Variants of an antibody Fv against glutathione peroxidase

The starting design was an antibody Fv modelled against a surface of glutathione peroxidase made mostly of loops, with both VH and VL touching it. Every structure here was computed, and every verdict on binding was inferred from those models, with nothing measured.

The target sequence: MKSLALAFALCLGAAPALAESAYDFSFEKLEGGELPLAAYKGKVLVVVNTASFCGFTDQYKGMVKLWDAYKDKGVIVIGVPSDDFDQEPGSNAEIKEFCELTYGVDFPMAGKTHVIGKDAHPFYKWAATSFGEDQVPSWNFHKYLIGQDGQIVDSYSAFTGPTGLSGAIDKLLAAPKS

The starting design: VH: QVQLQESGPGLVKPSETLSLTCTVSGFSLKAQTLHWVRQAPGKGLEWLGVIEGLLLTIYNTPFTSRLTISVDTSKNQFSLKLSSVTAADTAVYYCARLTSSGREHWGQGTLVTVSS VL: EIVLTQSPDFQSVTPKEKVTITCRASQSVVFALHWYQQKPDQSPKLLIKWAKTLVSGIPSRFSGSGSGTDFTLTINSLEAEDAATYYCQQNFGGPATFGQGTKLEIK

A model of the two together, with the target as the first chain:
Amino acid sequence: MKSLALAFALCLGAAPALAESAYDFSFEKLEGGELPLAAYKGKVLVVVNTASFCGFTDQYKGMVKLWDAYKDKGVIVIGVPSDDFDQEPGSNAEIKEFCELTYGVDFPMAGKTHVIGKDAHPFYKWAATSFGEDQVPSWNFHKYLIGQDGQIVDSYSAFTGPTGLSGAIDKLLAAPKS
Amino acid sequence: QVQLQESGPGLVKPSETLSLTCTVSGFSLKAQTLHWVRQAPGKGLEWLGVIEGLLLTIYNTPFTSRLTISVDTSKNQFSLKLSSVTAADTAVYYCARLTSSGREHWGQGTLVTVSS
Amino acid sequence: EIVLTQSPDFQSVTPKEKVTITCRASQSVVFALHWYQQKPDQSPKLLIKWAKTLVSGIPSRFSGSGSGTDFTLTINSLEAEDAATYYCQQNFGGPATFGQGTKLEIK
């Protein structure tokens, strides 16, 4: 019976390798260098695609509040700037200055990244295939909530502010790790 | 090719609701910033409101109680309703798609006159 | 509401002169300031986006500068076809606004 289970795994091993969790991915940092999600293994992740000149850009305040409330409780907030919705014209340096000066952002930020379409970053392609093509970002400030096993638990549109995720985060933090 | 075209009545009576429709072609209404702008005769441009990503409407402050912007994706249309109009609402009304990438598109404009 | 105040309201100019139009915002809009040209009976046309970026197809005699609250549109060596009304516009995040307009006429 163990040999039959290995035969199933070997049949799947002929397919292109897919990431097993969010922690298998890496972004470029906003200031340069790598932002490997493996550094956050075992932590809850809140991954939010952002823009500097969107009607929802005040959600940076909520992201800072969420970060401040949970950063010492095993939760990482990650901002992923994107111009895919035509509201992030700045360079990485200009985005960094804007976020820091206007909103006091001190949570991890990726460099400007594609989040939809054929050029989407591998993390976003994995999210689409593993959680649902209908759950991909439809606008700026889409949020993926990722549990301590590195799997996507839920997603939220810009309509849900970042602090609106607190109840779901508290449930993940209270649950035994499986 | 991208096109936007305003349509609706050219004459509206005071106290009634002004209703305009923008019919689009050459792009999807999803993932857009879709605007209404007006210009009273001989006056400057006045921004009325926007719908962003089909999720958020933002109205110019004086219009928050009177203005509604809505979208019908099945007809490729977005619409303006302005209630309780007066002669001060007489203007050319434009619909527009305004993007940071410089692919801005405007309708031709439609004159709406508010008169008894 | 962010108020944009343009100066001057009107200017009569000679061809080939340098023309400067200013736009002052009532509070910082960072780089979220754009310049439009409007000729009579036409829809507005975007010239400069994000304070300084020339839109594709717009002549290089147009340029924009500034950040925060003070912005400038410059036309180097004015041409007759540049007679129009010019508007600044901000989209910093709340309600957008236009400046009151600057009308340029050719002498």

Numbering runs sequentially along each chain, without an antibody scheme. In VH, Thr33, Glu52, Leu55 and Leu56 covered the target's Gly55, Phe56 and Trp139, while CDR-H3 gathered around target Asp86, which formed a salt bridge with VH Arg103. In VL, Val30, Ala32, Trp50 and Phe92 surrounded target Phe53. Each candidate was compared with the parent sequence, meaning the best design up to that point.

The first candidate, VH G53H, was flagged for a possible loss of predicted affinity. This CDR-H2 glycine had only grazed target Trp139, and with histidine the complex could not be modelled reliably. There may have been little room for a ring.

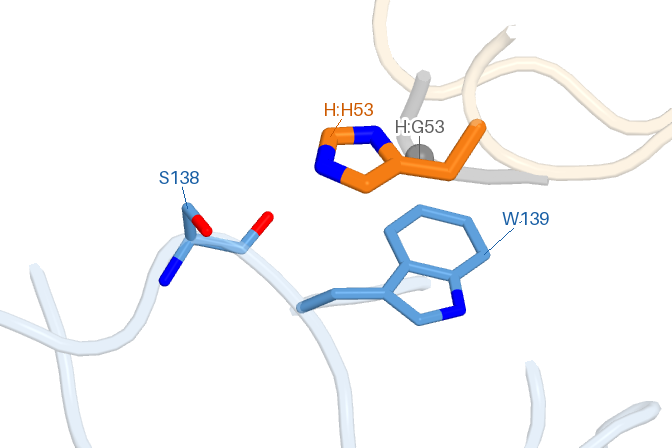
VH G53H is shown with the old side chain in gray, the new one in orange, and target Ser138 and Trp139 in blue. The close-ups each come from a single predicted structure, whose polar contacts are dashed; some don't hold up in repeat predictions, and the text doesn't count them.

For VL F31Y, in CDR-L1, the call was that predicted binding went up. Phenylalanine had rested against target Glu94. Tyrosine kept that contact, reached target Phe53 and hydrogen-bonded to the backbone of target Gly90, so its hydroxyl plausibly helped seat the ring. VH Ser100 also settled against target Asp86. This became the parent sequence.

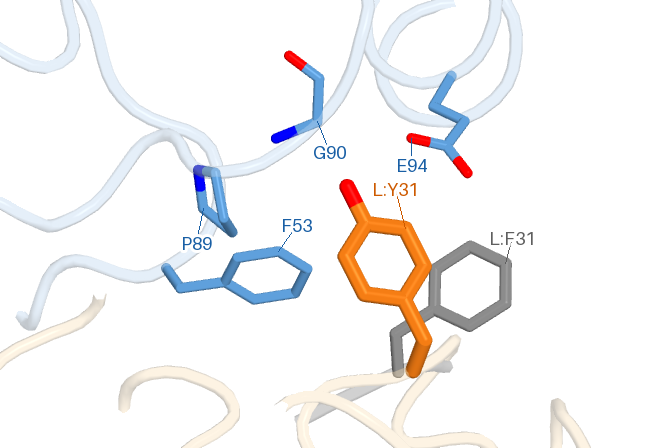
VL F31Y is shown with target Phe53, Pro89, Gly90 and Glu94.

The candidate combining VH S101H and VL N91R, modelled with the target, seemed a much stronger binder. In CDR-H3, serine had only brushed target Asp86, whereas histidine lay against target Asp83 and Asp86 and hydrogen-bonded to Asp83. In CDR-L3, position 91 stayed at the fringe of target Phe53. A longer hydrogen-bond donor suits an acidic loop, but neither mutation was tested alone. Both were carried forward.

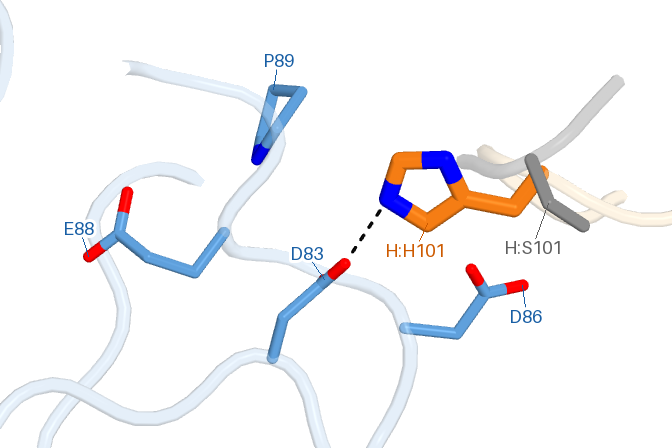
VH S101H is shown with target Asp83, Asp86, Glu88 and Pro89.

VH L56G drew a flag for a large predicted loss of affinity. This CDR-H2 leucine had covered target Gly55 and Phe56, and glycine scarcely reached the latter. The likely cost was the lost hydrophobic packing, perhaps along with a looser loop.

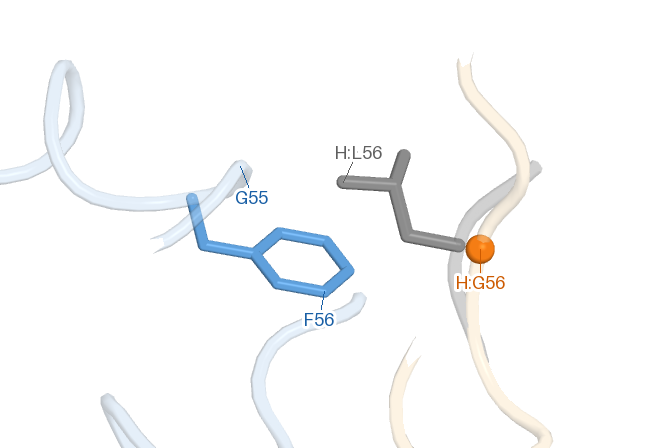
VH L56G is shown beside target Gly55 and Phe56.

The call on VH G53M with VL Y31K was that computed binding fell sharply. No dependable pose emerged. Lysine removed a ring that had lain against target Phe53, Pro89 and Glu94, while methionine added bulk near target Trp139. Either could have been responsible.

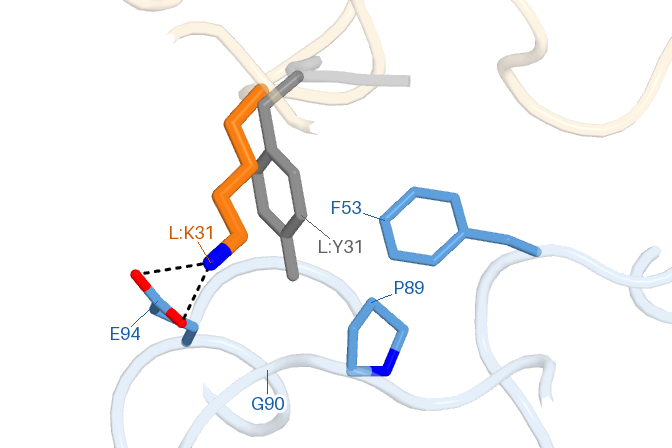
VL Y31K is shown with target Phe53, Pro89, Gly90 and Glu94.

With VH E52L and VL Y31V, the modelled Fv looked a far weaker binder and could not be placed with confidence. VH Glu52 had hydrogen-bonded to target Gln87 and the backbone of target Gly55, which a leucine side chain cannot do. Valine lacked the tyrosine's reach and hydroxyl, so the two effects could not be separated.

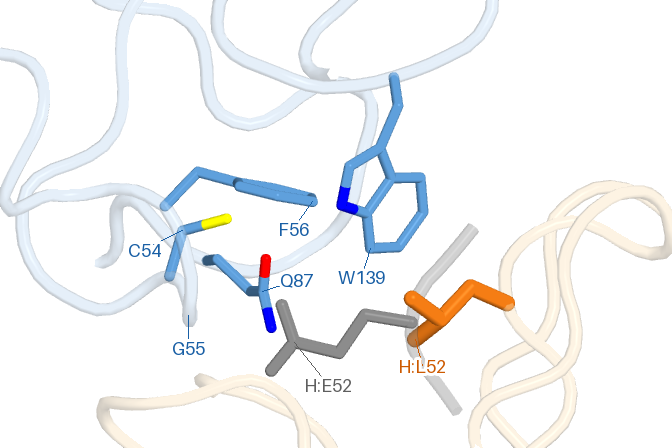
VH E52L is shown with target Gly55, Phe56, Gln87 and Trp139.

VH G53A was flagged for a possible drop in predicted affinity. Alanine made fuller contact with target Trp139 than glycine had, but VH Leu55 lost its own contact with that ring, and VL Tyr31 lost its hydrogen bond to target Gly90. Even a methyl group apparently disturbed the wider fit.

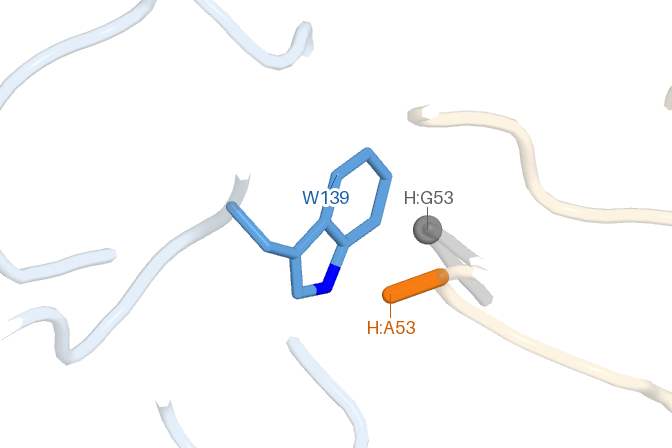
VH G53A is shown next to target Trp139.

For VL W50H, in CDR-L2, the prediction was that binding went down. Tryptophan had spanned target Phe53 and Pro89, while histidine held only the proline. The smaller, more polar ring probably could not bridge the two.

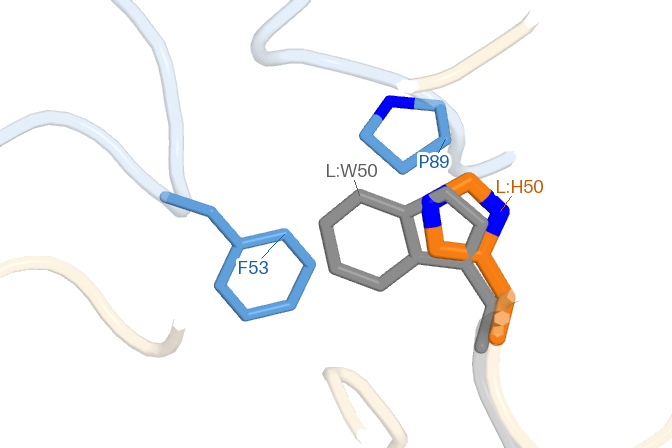
VL W50H is shown with target Phe53 and Pro89.

The candidate carrying VL V30Y and VL G93Q appeared to bind much more weakly in the model. Valine had touched target Phe53 and Phe98. Tyrosine kept Phe98 and hydrogen-bonded to target Thr102, but gave up Phe53. Glutamine, replacing a glycine that had skimmed target Phe53, Cys54 and Gly55, found no lasting partner. The new hydrogen bond evidently did not offset what the pair cost.

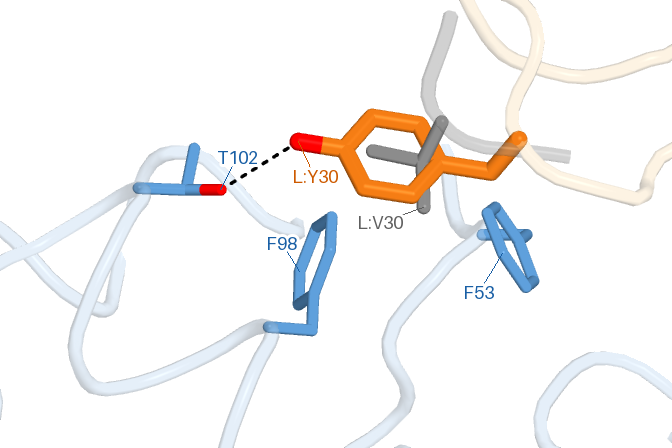
VL V30Y is shown with target Phe53, Phe98 and Thr102.

The flag on VH Q32Y with VL W50V was a large expected loss of affinity. The complex had no trustworthy arrangement. The CDR-H1 glutamine had been marginal to target Trp139, whereas the tryptophan had covered target Phe53 and Pro89. Shrinking that ring again was a plausible cause, though the added tyrosine may also have mattered.

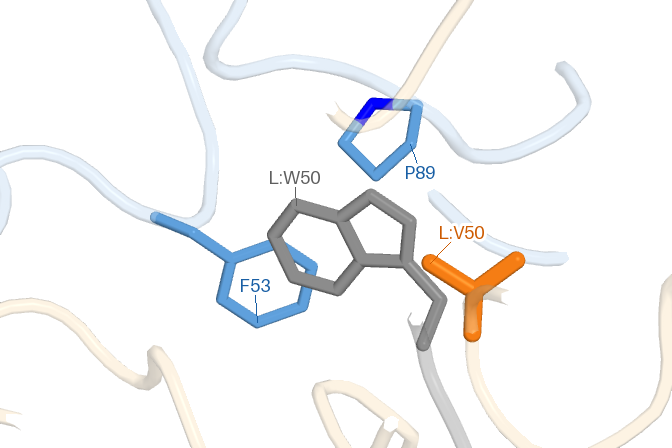
VL W50V is shown with target Phe53 and Pro89.

For VH A31I with VL F92A, the call was lower predicted binding. In CDR-H1, isoleucine touched target Phe85 and Trp139, as alanine had. In CDR-L3, phenylalanine had pressed against target Phe53 and Phe98, and its replacement only grazed target Ser52 and Phe53. That lost aromatic packing may have outweighed a new hydrogen bond between VH Thr99 and target Asp86, although neither mutation was isolated.

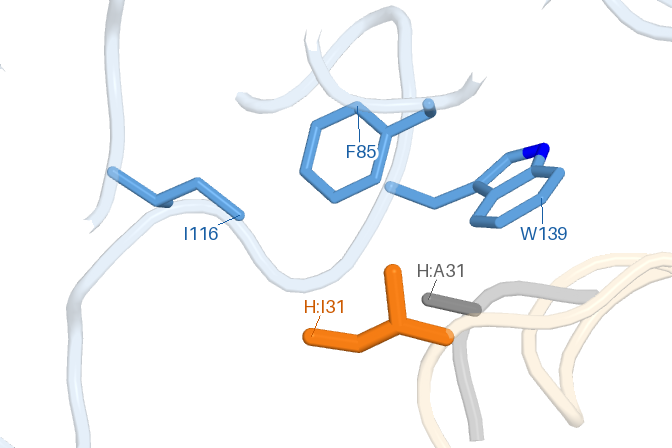
VH A31I is shown with target Phe85, Ile116 and Trp139.

Modelled in the complex, VH L55V seemed a weaker binder. Leucine had lain against target Phe56 and Trp139, while valine met target Phe159 instead. Both side chains are hydrophobic, which suggested that length and shape also counted at this CDR-H2 position.

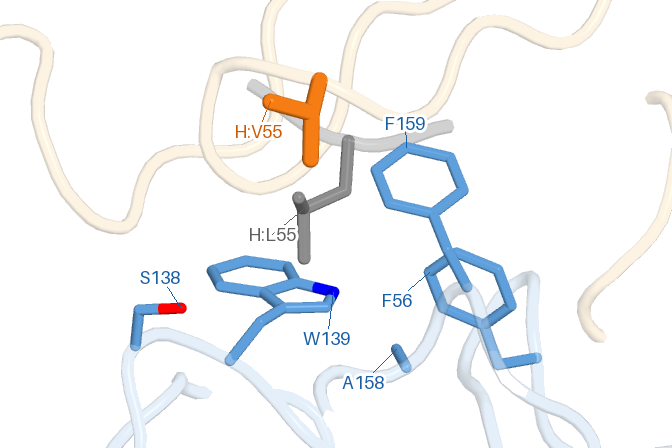
VH L55V is shown with target Phe56, Trp139 and Phe159.

VL G93N was flagged as making little apparent difference to predicted affinity. Asparagine traded the glycine's glancing contacts for a hydrogen bond to target Tyr103. Such a bond may only repay the cost of taking polar groups out of water. The parent sequence kept its glycine.

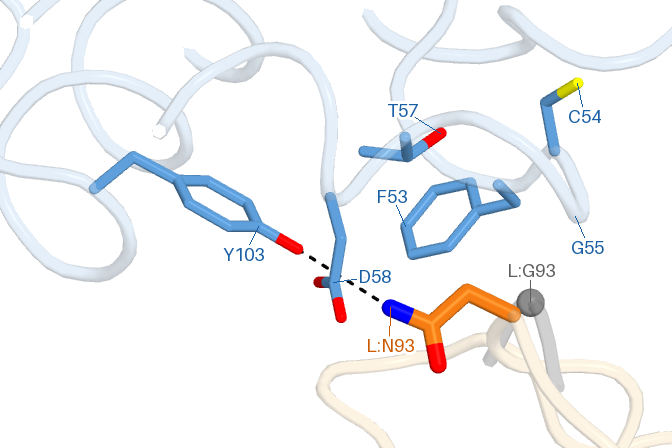
VL G93N is shown with target Phe53, Cys54, Gly55 and Tyr103.

The call for VL Y31N with VL G93R was a steep fall in computed binding. Asparagine removed the aromatic ring beside target Phe53, and arginine put a long, charged chain where glycine had sat close to the target. Without a reliable pose, contacts could not tell which mattered more.

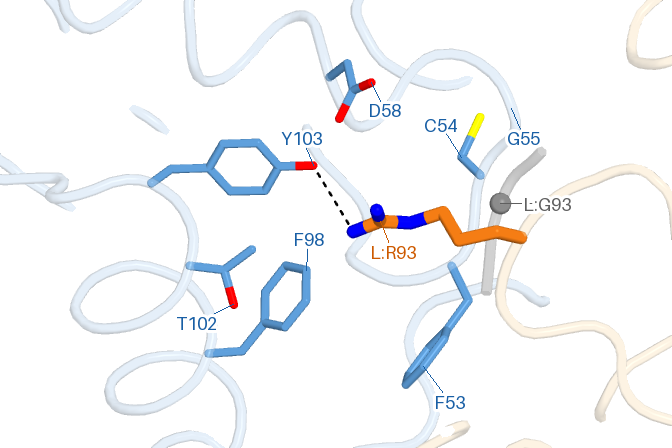
VL G93R is shown with target Phe53, Asp58, Phe98 and Tyr103.

The candidate with VL V29I and VL Y31F seemed a stronger binder when modelled. Phenylalanine, the starting residue, kept the packing against target Phe53, Pro89 and Glu94 but lost the bond to target Gly90. Isoleucine, like valine, hardly touched target Phe53. These contacts did not explain the gain. Since tyrosine alone had earlier outranked phenylalanine, isoleucine or the changed background may have helped. This became the parent sequence.

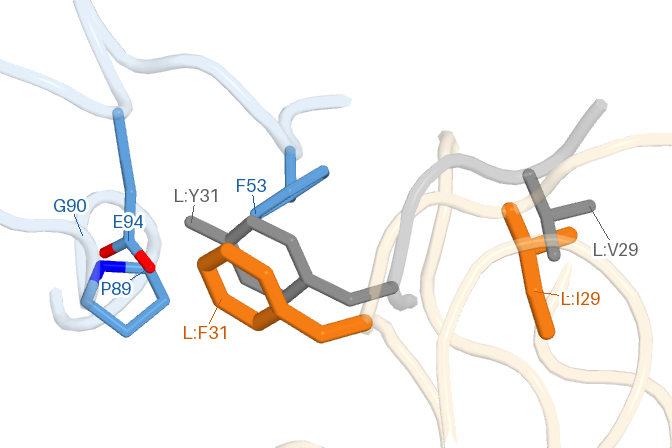
VL Y31F and VL V29I are shown with target Phe53, Pro89, Gly90 and Glu94.

VH L55K was flagged for a large loss of predicted affinity. Leucine had nestled against target Phe56, Trp139 and Ser157, and lysine gave no convincing complex. Burying a charge between aromatic rings was probably too costly.

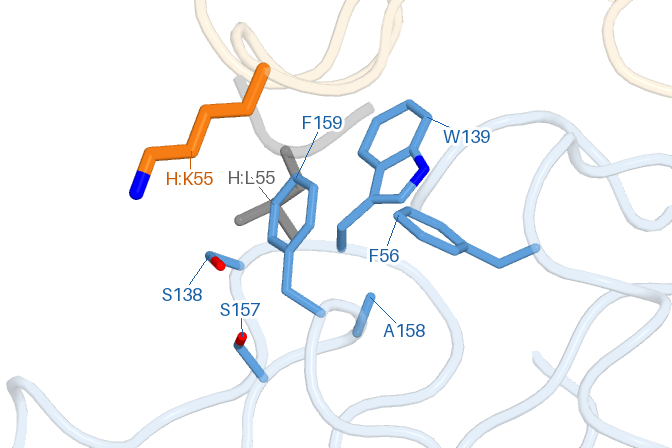
VH L55K is shown with target Phe56, Trp139 and Ser157.

For VH L55W with VL R91L, predicted binding was far down. The model could not settle on a pose. Tryptophan may have overfilled the leucine's place by target Phe56 and Trp139, but the VL arginine could also have mattered despite its slight contact with target Phe53.

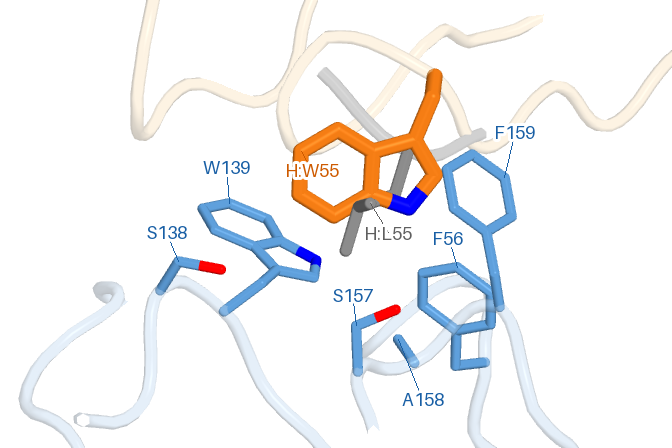
VH L55W is shown with target Phe56, Trp139, Ser157 and Phe159.

The best design overall was the candidate made by VL V29I and Y31F, which differed from the start by VH S101H, VL V29I and VL N91R. Its interface was modelled with confidence, and its predicted binding was far better than the start's.

Its sequence: VH: QVQLQESGPGLVKPSETLSLTCTVSGFSLKAQTLHWVRQAPGKGLEWLGVIEGLLLTIYNTPFTSRLTISVDTSKNQFSLKLSSVTAADTAVYYCARLTSHGREHWGQGTLVTVSS VL: EIVLTQSPDFQSVTPKEKVTITCRASQSIVFALHWYQQKPDQSPKLLIKWAKTLVSGIPSRFSGSGSGTDFTLTINSLEAEDAATYYCQQRFGGPATFGQGTKLEIK

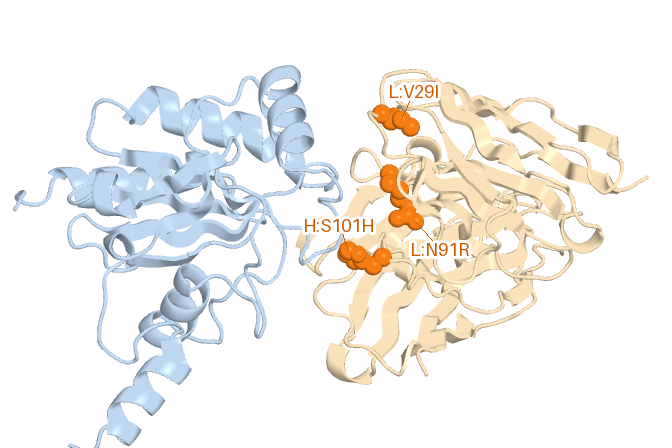
The whole final complex is shown with the target in pale blue, the binder in pale orange, and the side chains that differ from the start as orange spheres.

So what did this target want? Around its Phe53, Pro89 and Phe98, the predictions favored hydrophobic cover from VL: a compact Val30, an aromatic ring at position 31, and the large rings of Trp50 and Phe92. Around its Gly55, Phe56 and Trp139, they favored leucines at VH 55 and 56, with VH Glu52 bonding to the backbone and glycine at VH 53. At its acidic Asp83 and Asp86, they favored hydrogen-bonding partners, supplied by VH Thr99, Ser100 and His101, the histidine having been tested only alongside VL Arg91.

The predictions argued against adding a side chain at VH 53, shortening either leucine, or putting a charge at VH 55. Candidates that shrank the VL aromatics or replaced them with nonaromatic residues also fared worse. A new contact at the edge was no guarantee of a gain, and the models favored keeping the packing on the target's aromatic rings intact.